# Fitting a minibinder to signal peptidase I

This site mixes two kinds of chemistry in a small space. Leucines and prolines offer a nonpolar surface, while arginines, glutamates and a histidine lie among them. A binder has to cover the nonpolar part without stranding polar groups that would otherwise be hydrated.

The target is signal peptidase I from an Armatimonadota bacterium, possibly just one domain of it, and the binder has 68 residues. Every structure and outcome here comes from computation, and none from an assay.

Target sequence: MRWRRWLYFAGAVLAVRALNPASIAVVEGHSMEPTLRNGQLFVVDRLRYRLAPVSRGDVIAFRHGHDIYVKRVVALGGETVWLLVRPATQSVELIEPPLVRPLRRATARHPSLGYLERQVVPQGHVFVVGDHRRVSYDSRDFGPVPLAAVSGRAYW

Starting binder: MTLDEFLDRYLDDPSLTDDDLREILRGVPAEEGAQAIVDFLLDNPERTDVLDVVNEVFDAWDAEEAAQ

In silico complex, binder last:
Amino acid sequence: MRWRRWLYFAGAVLAVRALNPASIAVVEGHSMEPTLRNGQLFVVDRLRYRLAPVSRGDVIAFRHGHDIYVKRVVALGGETVWLLVRPATQSVELIEPPLVRPLRRATARHPSLGYLERQVVPQGHVFVVGDHRRVSYDSRDFGPVPLAAVSGRAYW
Amino acid sequence: MTLDEFLDRYLDDPSLTDDDLREILRGVPAEEGAQAIVDFLLDNPERTDVLDVVNEVFDAWDAEEAAQ
Repeated sequence: MRWRRWLYFAGAVLAVRALNPASIAVVEGHSMEPTLRNGQLFVVDRLRYRLAPVSRGDVIAFRHGHDIYVKRVVALGGETVWLLVRPATQSVELIEPPLVRPLRRATARHPSLGYLERQVVPQGHVFVVGDHRRVSYDSRDFGPVPLAAVSGRAYW
Repeated sequence: MTLDEFLDRYLDDPSLTDDDLREILRGVPAEEGAQAIVDFLLDNPERTDVLDVVNEVFDAWDAEEAAQ
């Protein structure tokens, strides 16, 4: 009887360690300013998205290529984003919905201003943008992020 | 005043009216005016209160070009 309790305890300890529920990370770069500053500590909650889905407005940690990034979710799977691609300034701007109509009119008449691109975020993906938009490398550059690449929700 | 100077003050100066904006825009090429409006909207994405004026300006440009 006593050694069976040790087996349950050891199993519980191994299960807790295997969950890896949180980690502390340091912000590297300026892409989330002023929300997260370079050198600031934050917590990655790895359990949050096992309990509830990603929500618009969440700040998430995710893997892209060889690096881990922290960005804000601005669109969920199945949602539409509008981008103004401006070759003259070499920029891609995320467009708020009320601005789509006037910007489409402007660019249809004056193609030199750029063009609007409509993207539907795939199911099982999110569209992420850094809070410091001029310096952020994000979904405007590399596209939507698969949920499988999300490490967790950021807290600070 | 220039169009850029007008747009910098338009939102905060009650003496600058929608008619003043339309008059300044008549004095510039339509592409230059459209570029300034696009830049203004991108710099002020939260200012949806001006969208009716912007749409009226584009309507006026459409009418002027159709008349040519």

The starting binder presents its third and fourth helices. Its Val38, Leu41, Leu42, Leu51 and Phe58 make nonpolar contacts, while Asp39 pairs with target Arg86, and Asp59, Asp62 and Glu65 pair with target Arg105 or Arg109. Each variant applies one or more swaps to the incumbent, the best design so far, and is judged against it.

## L42K

Binder Leu42, in helix 3, rests against Leu84, Arg86 and Glu93 on the target's strands. With L42K introduced, the predicted affinity of the binder for the target falls, and the incumbent stays.

The variant cannot be placed reliably, so its contacts are unknown. Lysine might reach Glu93, but it probably pays for bringing a charge beside Leu84 and Arg86.

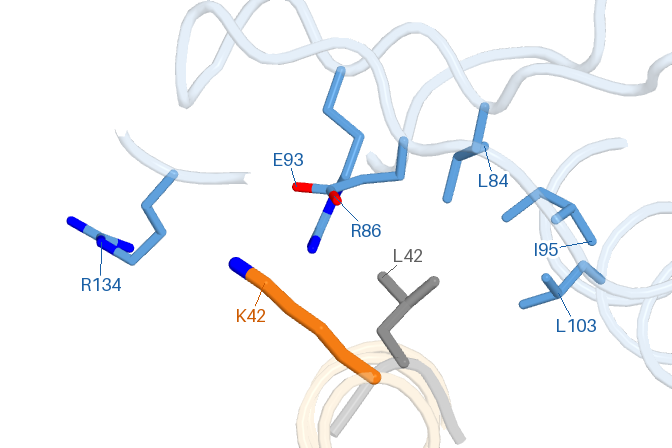
L42K laid onto the earlier pose near target Leu84, Arg86 and Glu93, with the old side chain gray, the new one orange and target residues blue. These views use one predicted model apiece and draw its polar contacts as dashes; only those that persist from model to model count as bonds in the text.

## Q35R

Binder Gln35, in helix 3, lies against target Leu113. Where Q35R is made, the binder's modelled affinity climbs, and the variant becomes the incumbent.

Arg35 meets the same leucine and gains no new partner. Both side chains have methylene groups that can lie on a nonpolar surface, and the contacts do not explain the gain.

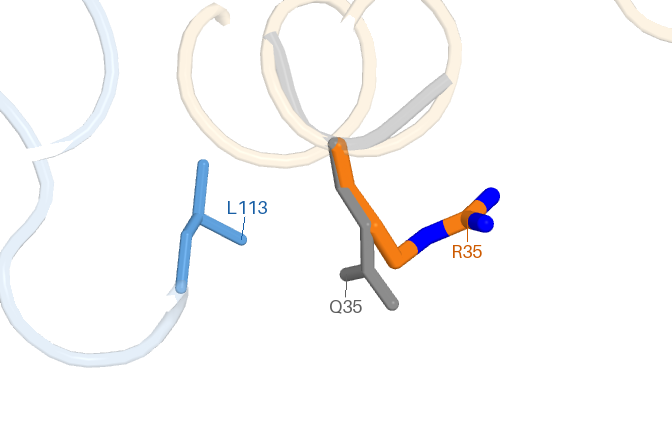
Q35R beside target Leu113.

## D62W

Binder Asp62, in helix 4, forms salt bridges with target Arg105 and Arg109. Introduced into the binder, D62W gives a predicted affinity that is severely compromised, and the swap is dropped.

No dependable pose emerges. Tryptophan can stack against arginine, but here it probably cannot replace a compact carboxylate that serves two positive charges at once.

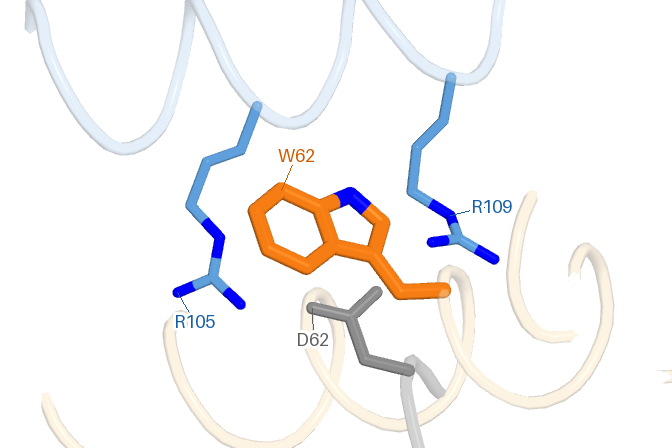
D62W laid onto the earlier pose, with target Arg105 and Arg109.

## Y10L

Binder Tyr10 sits in helix 1 and has no lasting contact with the target. With Y10L, the modelled complex seems more tightly bound, and the swap joins Q35R in the incumbent.

Leu10 has no regular target partner either. An effect on the binder's own helix packing is possible, but the interface offers no explanation.

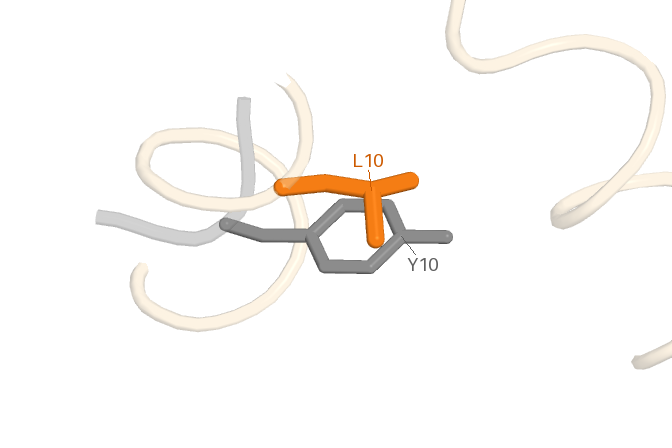
Y10L, with the old binder laid onto the new pose and no target residue near enough to draw.

## A30M and D59Y

Binder Ala30, in helix 3, grazes target His110, and Asp59, in helix 4, forms a salt bridge with target Arg105. With A30M and D59Y introduced, predicted affinity falls sharply. Neither swap is kept.

The binder's position becomes uncertain. Losing the carboxylate opposite Arg105 is a plausible cause, although the methionine may share the blame.

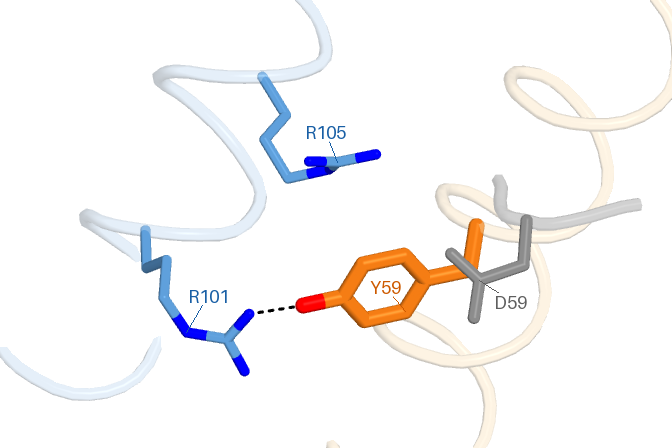
D59Y with target Arg101 and Arg105.

## L51Y and F58G

Both positions are in binder helix 4, where Leu51 covers target Pro98 and Leu99, and Phe58 lies against target Arg105 and Ala106. Where L51Y and F58G are made, computed affinity drops steeply, and the incumbent stands.

There is no trustworthy pose to inspect. Glycine removes a broad contact surface and tends to destabilize helices, while tyrosine adds bulk. Either could matter.

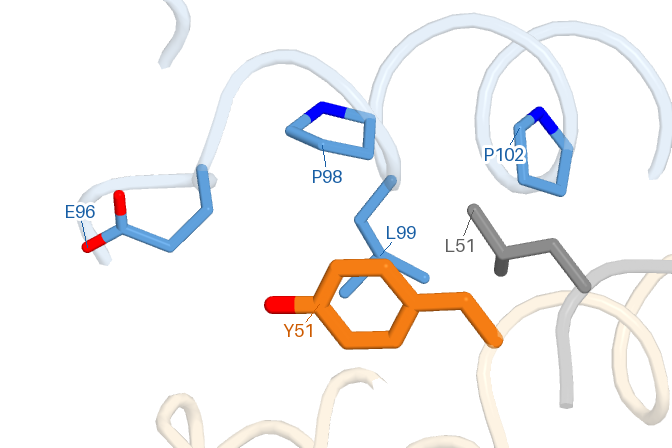
L51Y with target Glu96, Pro98, Leu99 and Pro102.

## L51Y

This variant changes only binder Leu51, the contact for target Pro98 and Leu99. Introduced alone, L51Y gives a predicted affinity that is badly compromised, and it is set aside.

Tyr51 still meets both residues, but the binder shifts. Its Glu31 and Ala34 leave target His110, and Glu31 loses its hydrogen bond to Ser112. New contacts from binder Arg35, Asp43 and Pro45 to target Ser112, Arg134 and Glu96, respectively, do not compensate. The ring seems too large to fit without moving the whole binder.

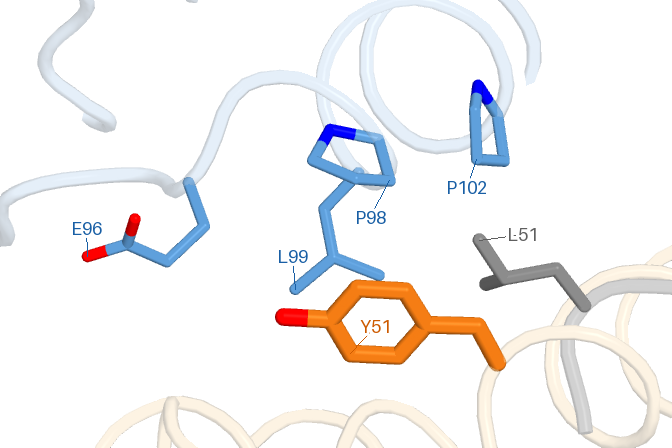
L51Y beside target Pro98 and Leu99, with Glu96 and Pro102 also drawn.

## L51Y and F58L

Binder Leu51, on target Pro98 and Leu99, is now swapped together with Phe58, on target Arg105 and Ala106. With L51Y and F58L, the modelled complex seems far more loosely bound, so the incumbent remains.

Leu58 touches target Pro102 and Ala106, and Tyr51 keeps the partners of the old leucine. The pose shifts with the same gains and losses elsewhere as for L51Y alone. A smaller residue at 58 apparently does not relieve the problem at 51.

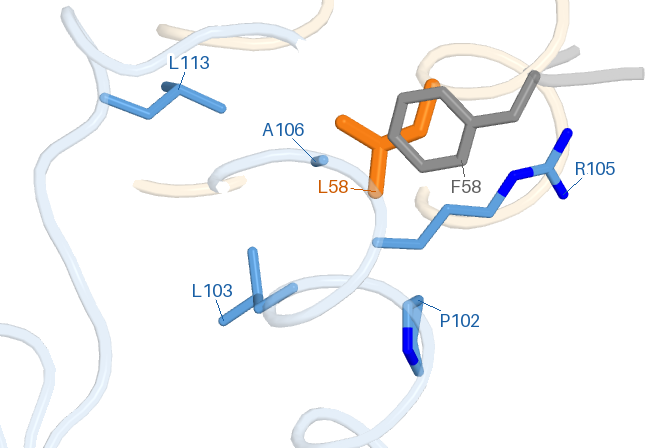
F58L with target Pro102, Leu103, Arg105, Ala106 and Leu113.

## N55E

Binder Asn55, in helix 4, only brushes target Arg101 and Arg105. With N55E introduced, predicted affinity falls, and the variant is not adopted.

Glu55 lies against target Pro102 and forms no salt bridge with either arginine. Binder Arg35, Pro45 and Phe58 gain contacts, but Glu31 and Ala34 again lose their hold on the target's His110 and Ser112 region. In this background, the added charge may be a cost because it goes unpaired.

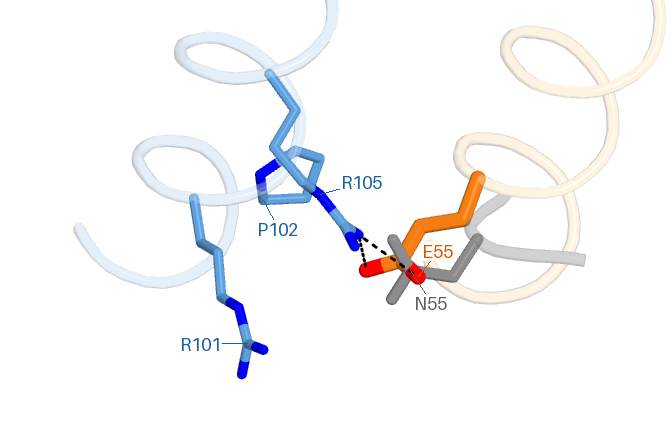
N55E with target Arg101, Pro102 and Arg105.

## A30H and R35W

In binder helix 3, Ala30 skims target His110 and Arg35 rests on target Leu113. Where A30H and R35W are made, the binder's expected affinity slips, and both swaps are discarded.

His30 remains a marginal contact. Trp35 spreads over target Ala88, Ser112 and Leu113 and hydrogen-bonds to Ser112. Binder Val38 and Phe58 also gain contacts, while Leu41 leaves target Pro102. Broader contact does not guarantee a better prediction, and the loss cannot be assigned to either swap.

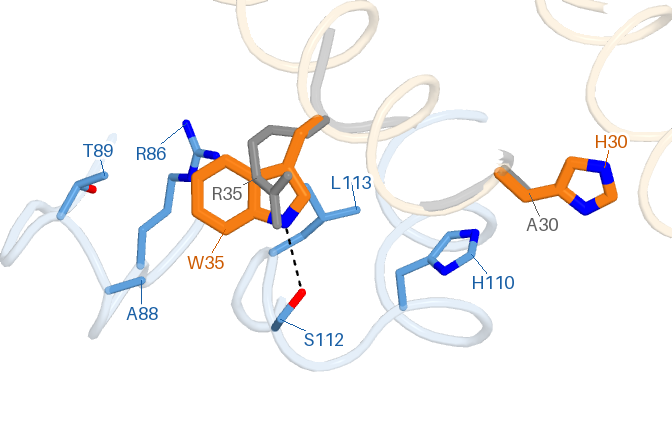
R35W and A30H with target Ala88, His110, Ser112 and Leu113 among the residues drawn.

## P45M and D59N

Binder Pro45, in the loop between helices 3 and 4, lightly touches target Glu96 and Leu99, while Asp59 pairs with target Arg105. Together, P45M and D59N give a predicted affinity that is greatly compromised. The incumbent is unchanged.

The variant has no well-defined placement. Asparagine keeps roughly the shape of aspartate without its charge, which again suggests that the salt bridge matters. However, replacing proline may also loosen the loop, so the evidence is indirect.

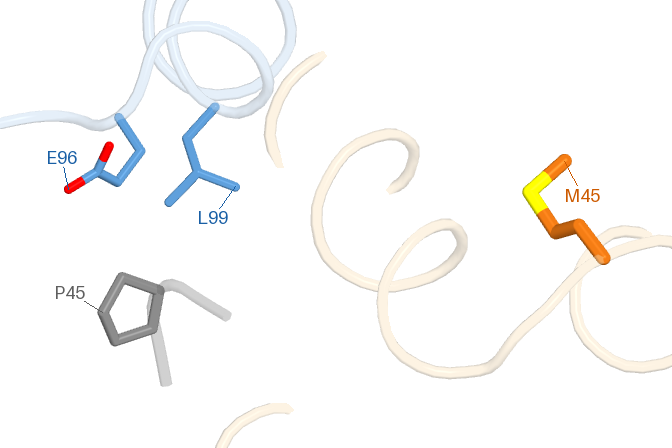
P45M laid onto the earlier pose, with target Glu96 and Leu99.

## A30Q

Binder Ala30, with its faint contact to target His110, is here swapped alone. With A30Q, the modelled complex seems more tightly bound, and the incumbent now carries Y10L, A30Q and Q35R.

Gln30 hydrogen-bonds to target Arg109, and binder Phe58 extends its contact to that arginine too. The glutamine amide likely helps by reaching a partner that alanine can neither reach nor bond to.

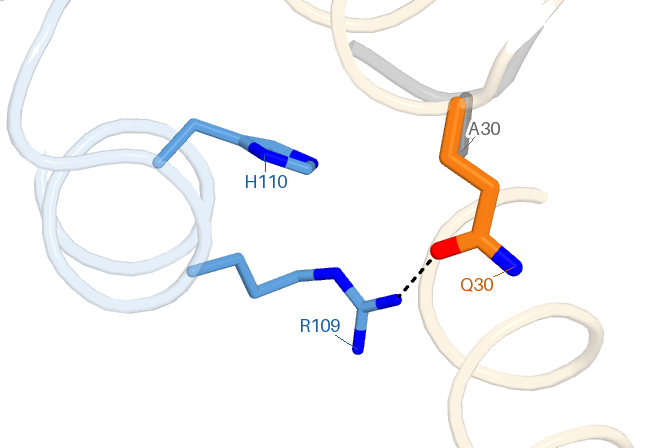
A30Q with target Arg109 and His110.

## F58L

Binder Phe58 now lies across Arg105, Ala106 and Arg109 on the target helix. With F58L introduced, predicted affinity falls, and phenylalanine stays.

Leu58 contacts target Pro102, Arg105 and Ala106, with a backbone hydrogen bond to Arg105, but misses Arg109. Binder Trp61 also loses Arg109, while Leu41 gains target Leu103. The broad aromatic ring probably spans this stretch better than leucine can.

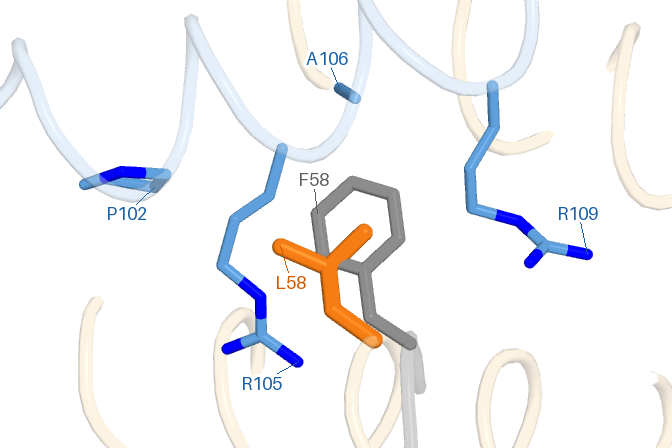
F58L with target Pro102, Arg105, Ala106 and Arg109.

## R35E and N55E

Binder Arg35 rests on target Leu113, and in this incumbent Asn55 hydrogen-bonds to target Arg105. Where R35E and N55E are made, computed affinity climbs, and both swaps are carried forward.

Glu35 keeps the Leu113 contact, and Glu55 forms salt bridges with target Arg101 and Arg105. N55E lowered the prediction earlier, when those bridges were absent and the binder had Ala30 and Arg35. The paired charge and a more negative binder plausibly suit this arginine-rich surface, but neither swap can be credited alone.

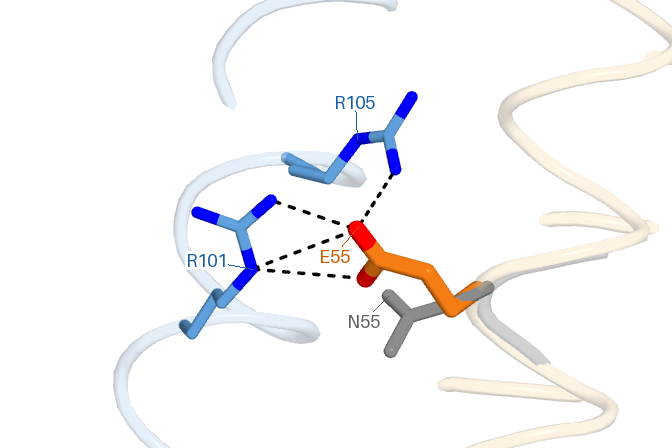
N55E with target Arg101 and Arg105.

## W61E

Binder Trp61, in helix 4, makes only glancing contact with target Arg109. Introduced into the binder, W61E gives a predicted affinity that is heavily compromised, and tryptophan is retained.

Glu61 does form a salt bridge with Arg109, but binder Gln30 loses its hydrogen bond there. Binder Leu41 and Leu42 also lose target Pro102 and Arg86, respectively, although Pro45, Leu51 and Glu55 gain contacts. The tryptophan may support the binder's own packing, a role that an extra ion pair would not replace.

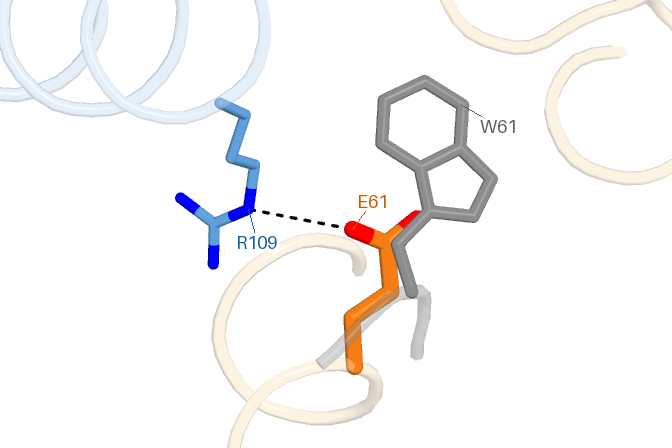
W61E beside target Arg109.

## A34R

Binder Ala34, in helix 3, sits against target His110. With A34R, the modelled complex seems more loosely bound, and the incumbent is kept.

Arg34 hydrogen-bonds to target His110 and to the backbone of Arg105 and Ala106, and it reaches Leu113. It also brings a positive charge close to target Arg109, which loses its contacts with binder Gln30 and Phe58. Repulsion and crowding there probably outweigh the gains.

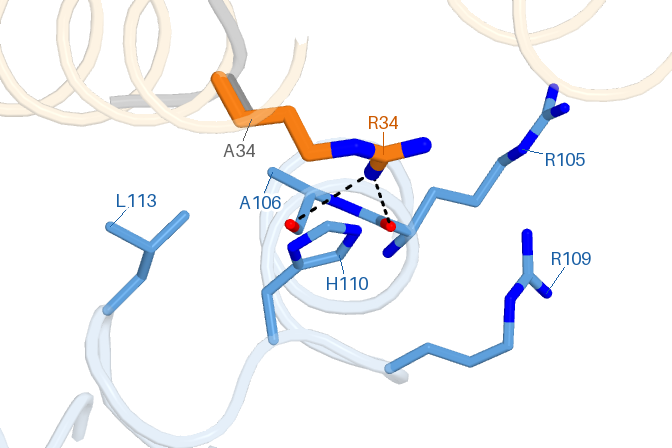
A34R with target Arg105, Ala106, Arg109, His110 and Leu113.

## The resulting design

The best design overall carries Y10L, A30Q, Q35E (by way of arginine) and N55E. Its predicted binding is far better than that of the starting binder, and its interface is modelled with confidence.

Final binder: MTLDEFLDRLLDDPSLTDDDLREILRGVPQEEGAEAIVDFLLDNPERTDVLDVVEEVFDAWDAEEAAQ

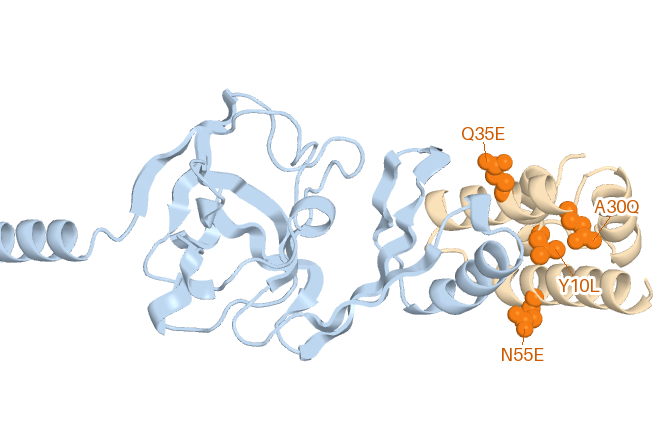
The whole final complex, with the target pale blue, the binder pale orange and the side chains that differ from the start as orange spheres.

## What this target wants

The predictions favor a nonpolar center with closely fitted side chains. Binder Leu42 covers target Leu84, Leu51 covers Pro98 and Leu99, and the aromatic Phe58 spans Arg105, Ala106 and Arg109. Binder Val38 and Leu41 complete this surface but were never varied.

Around that center, the predictions favor carboxylates that reach the target's arginines. Binder Asp62 has the most direct support, while the evidence for Glu55 and Asp59 rests on paired swaps. Binder Asp39, Asp43 and Glu65 make further, untested salt bridges to target Arg86, Arg134 and Arg109. Glutamine suits position 30, and a small residue suits 34. Position 35 accommodates flexible side chains of either charge against target Leu113, and leucine is preferred at 10 for reasons the contacts leave open.

The predictions disfavor lysine at 42, tyrosine at 51, a smaller residue at 58, loss of the acid at 62 and a positive charge beside target Arg109. They also disfavor trading Trp61 for an acid: a new salt bridge is of little use if the surrounding contacts come apart.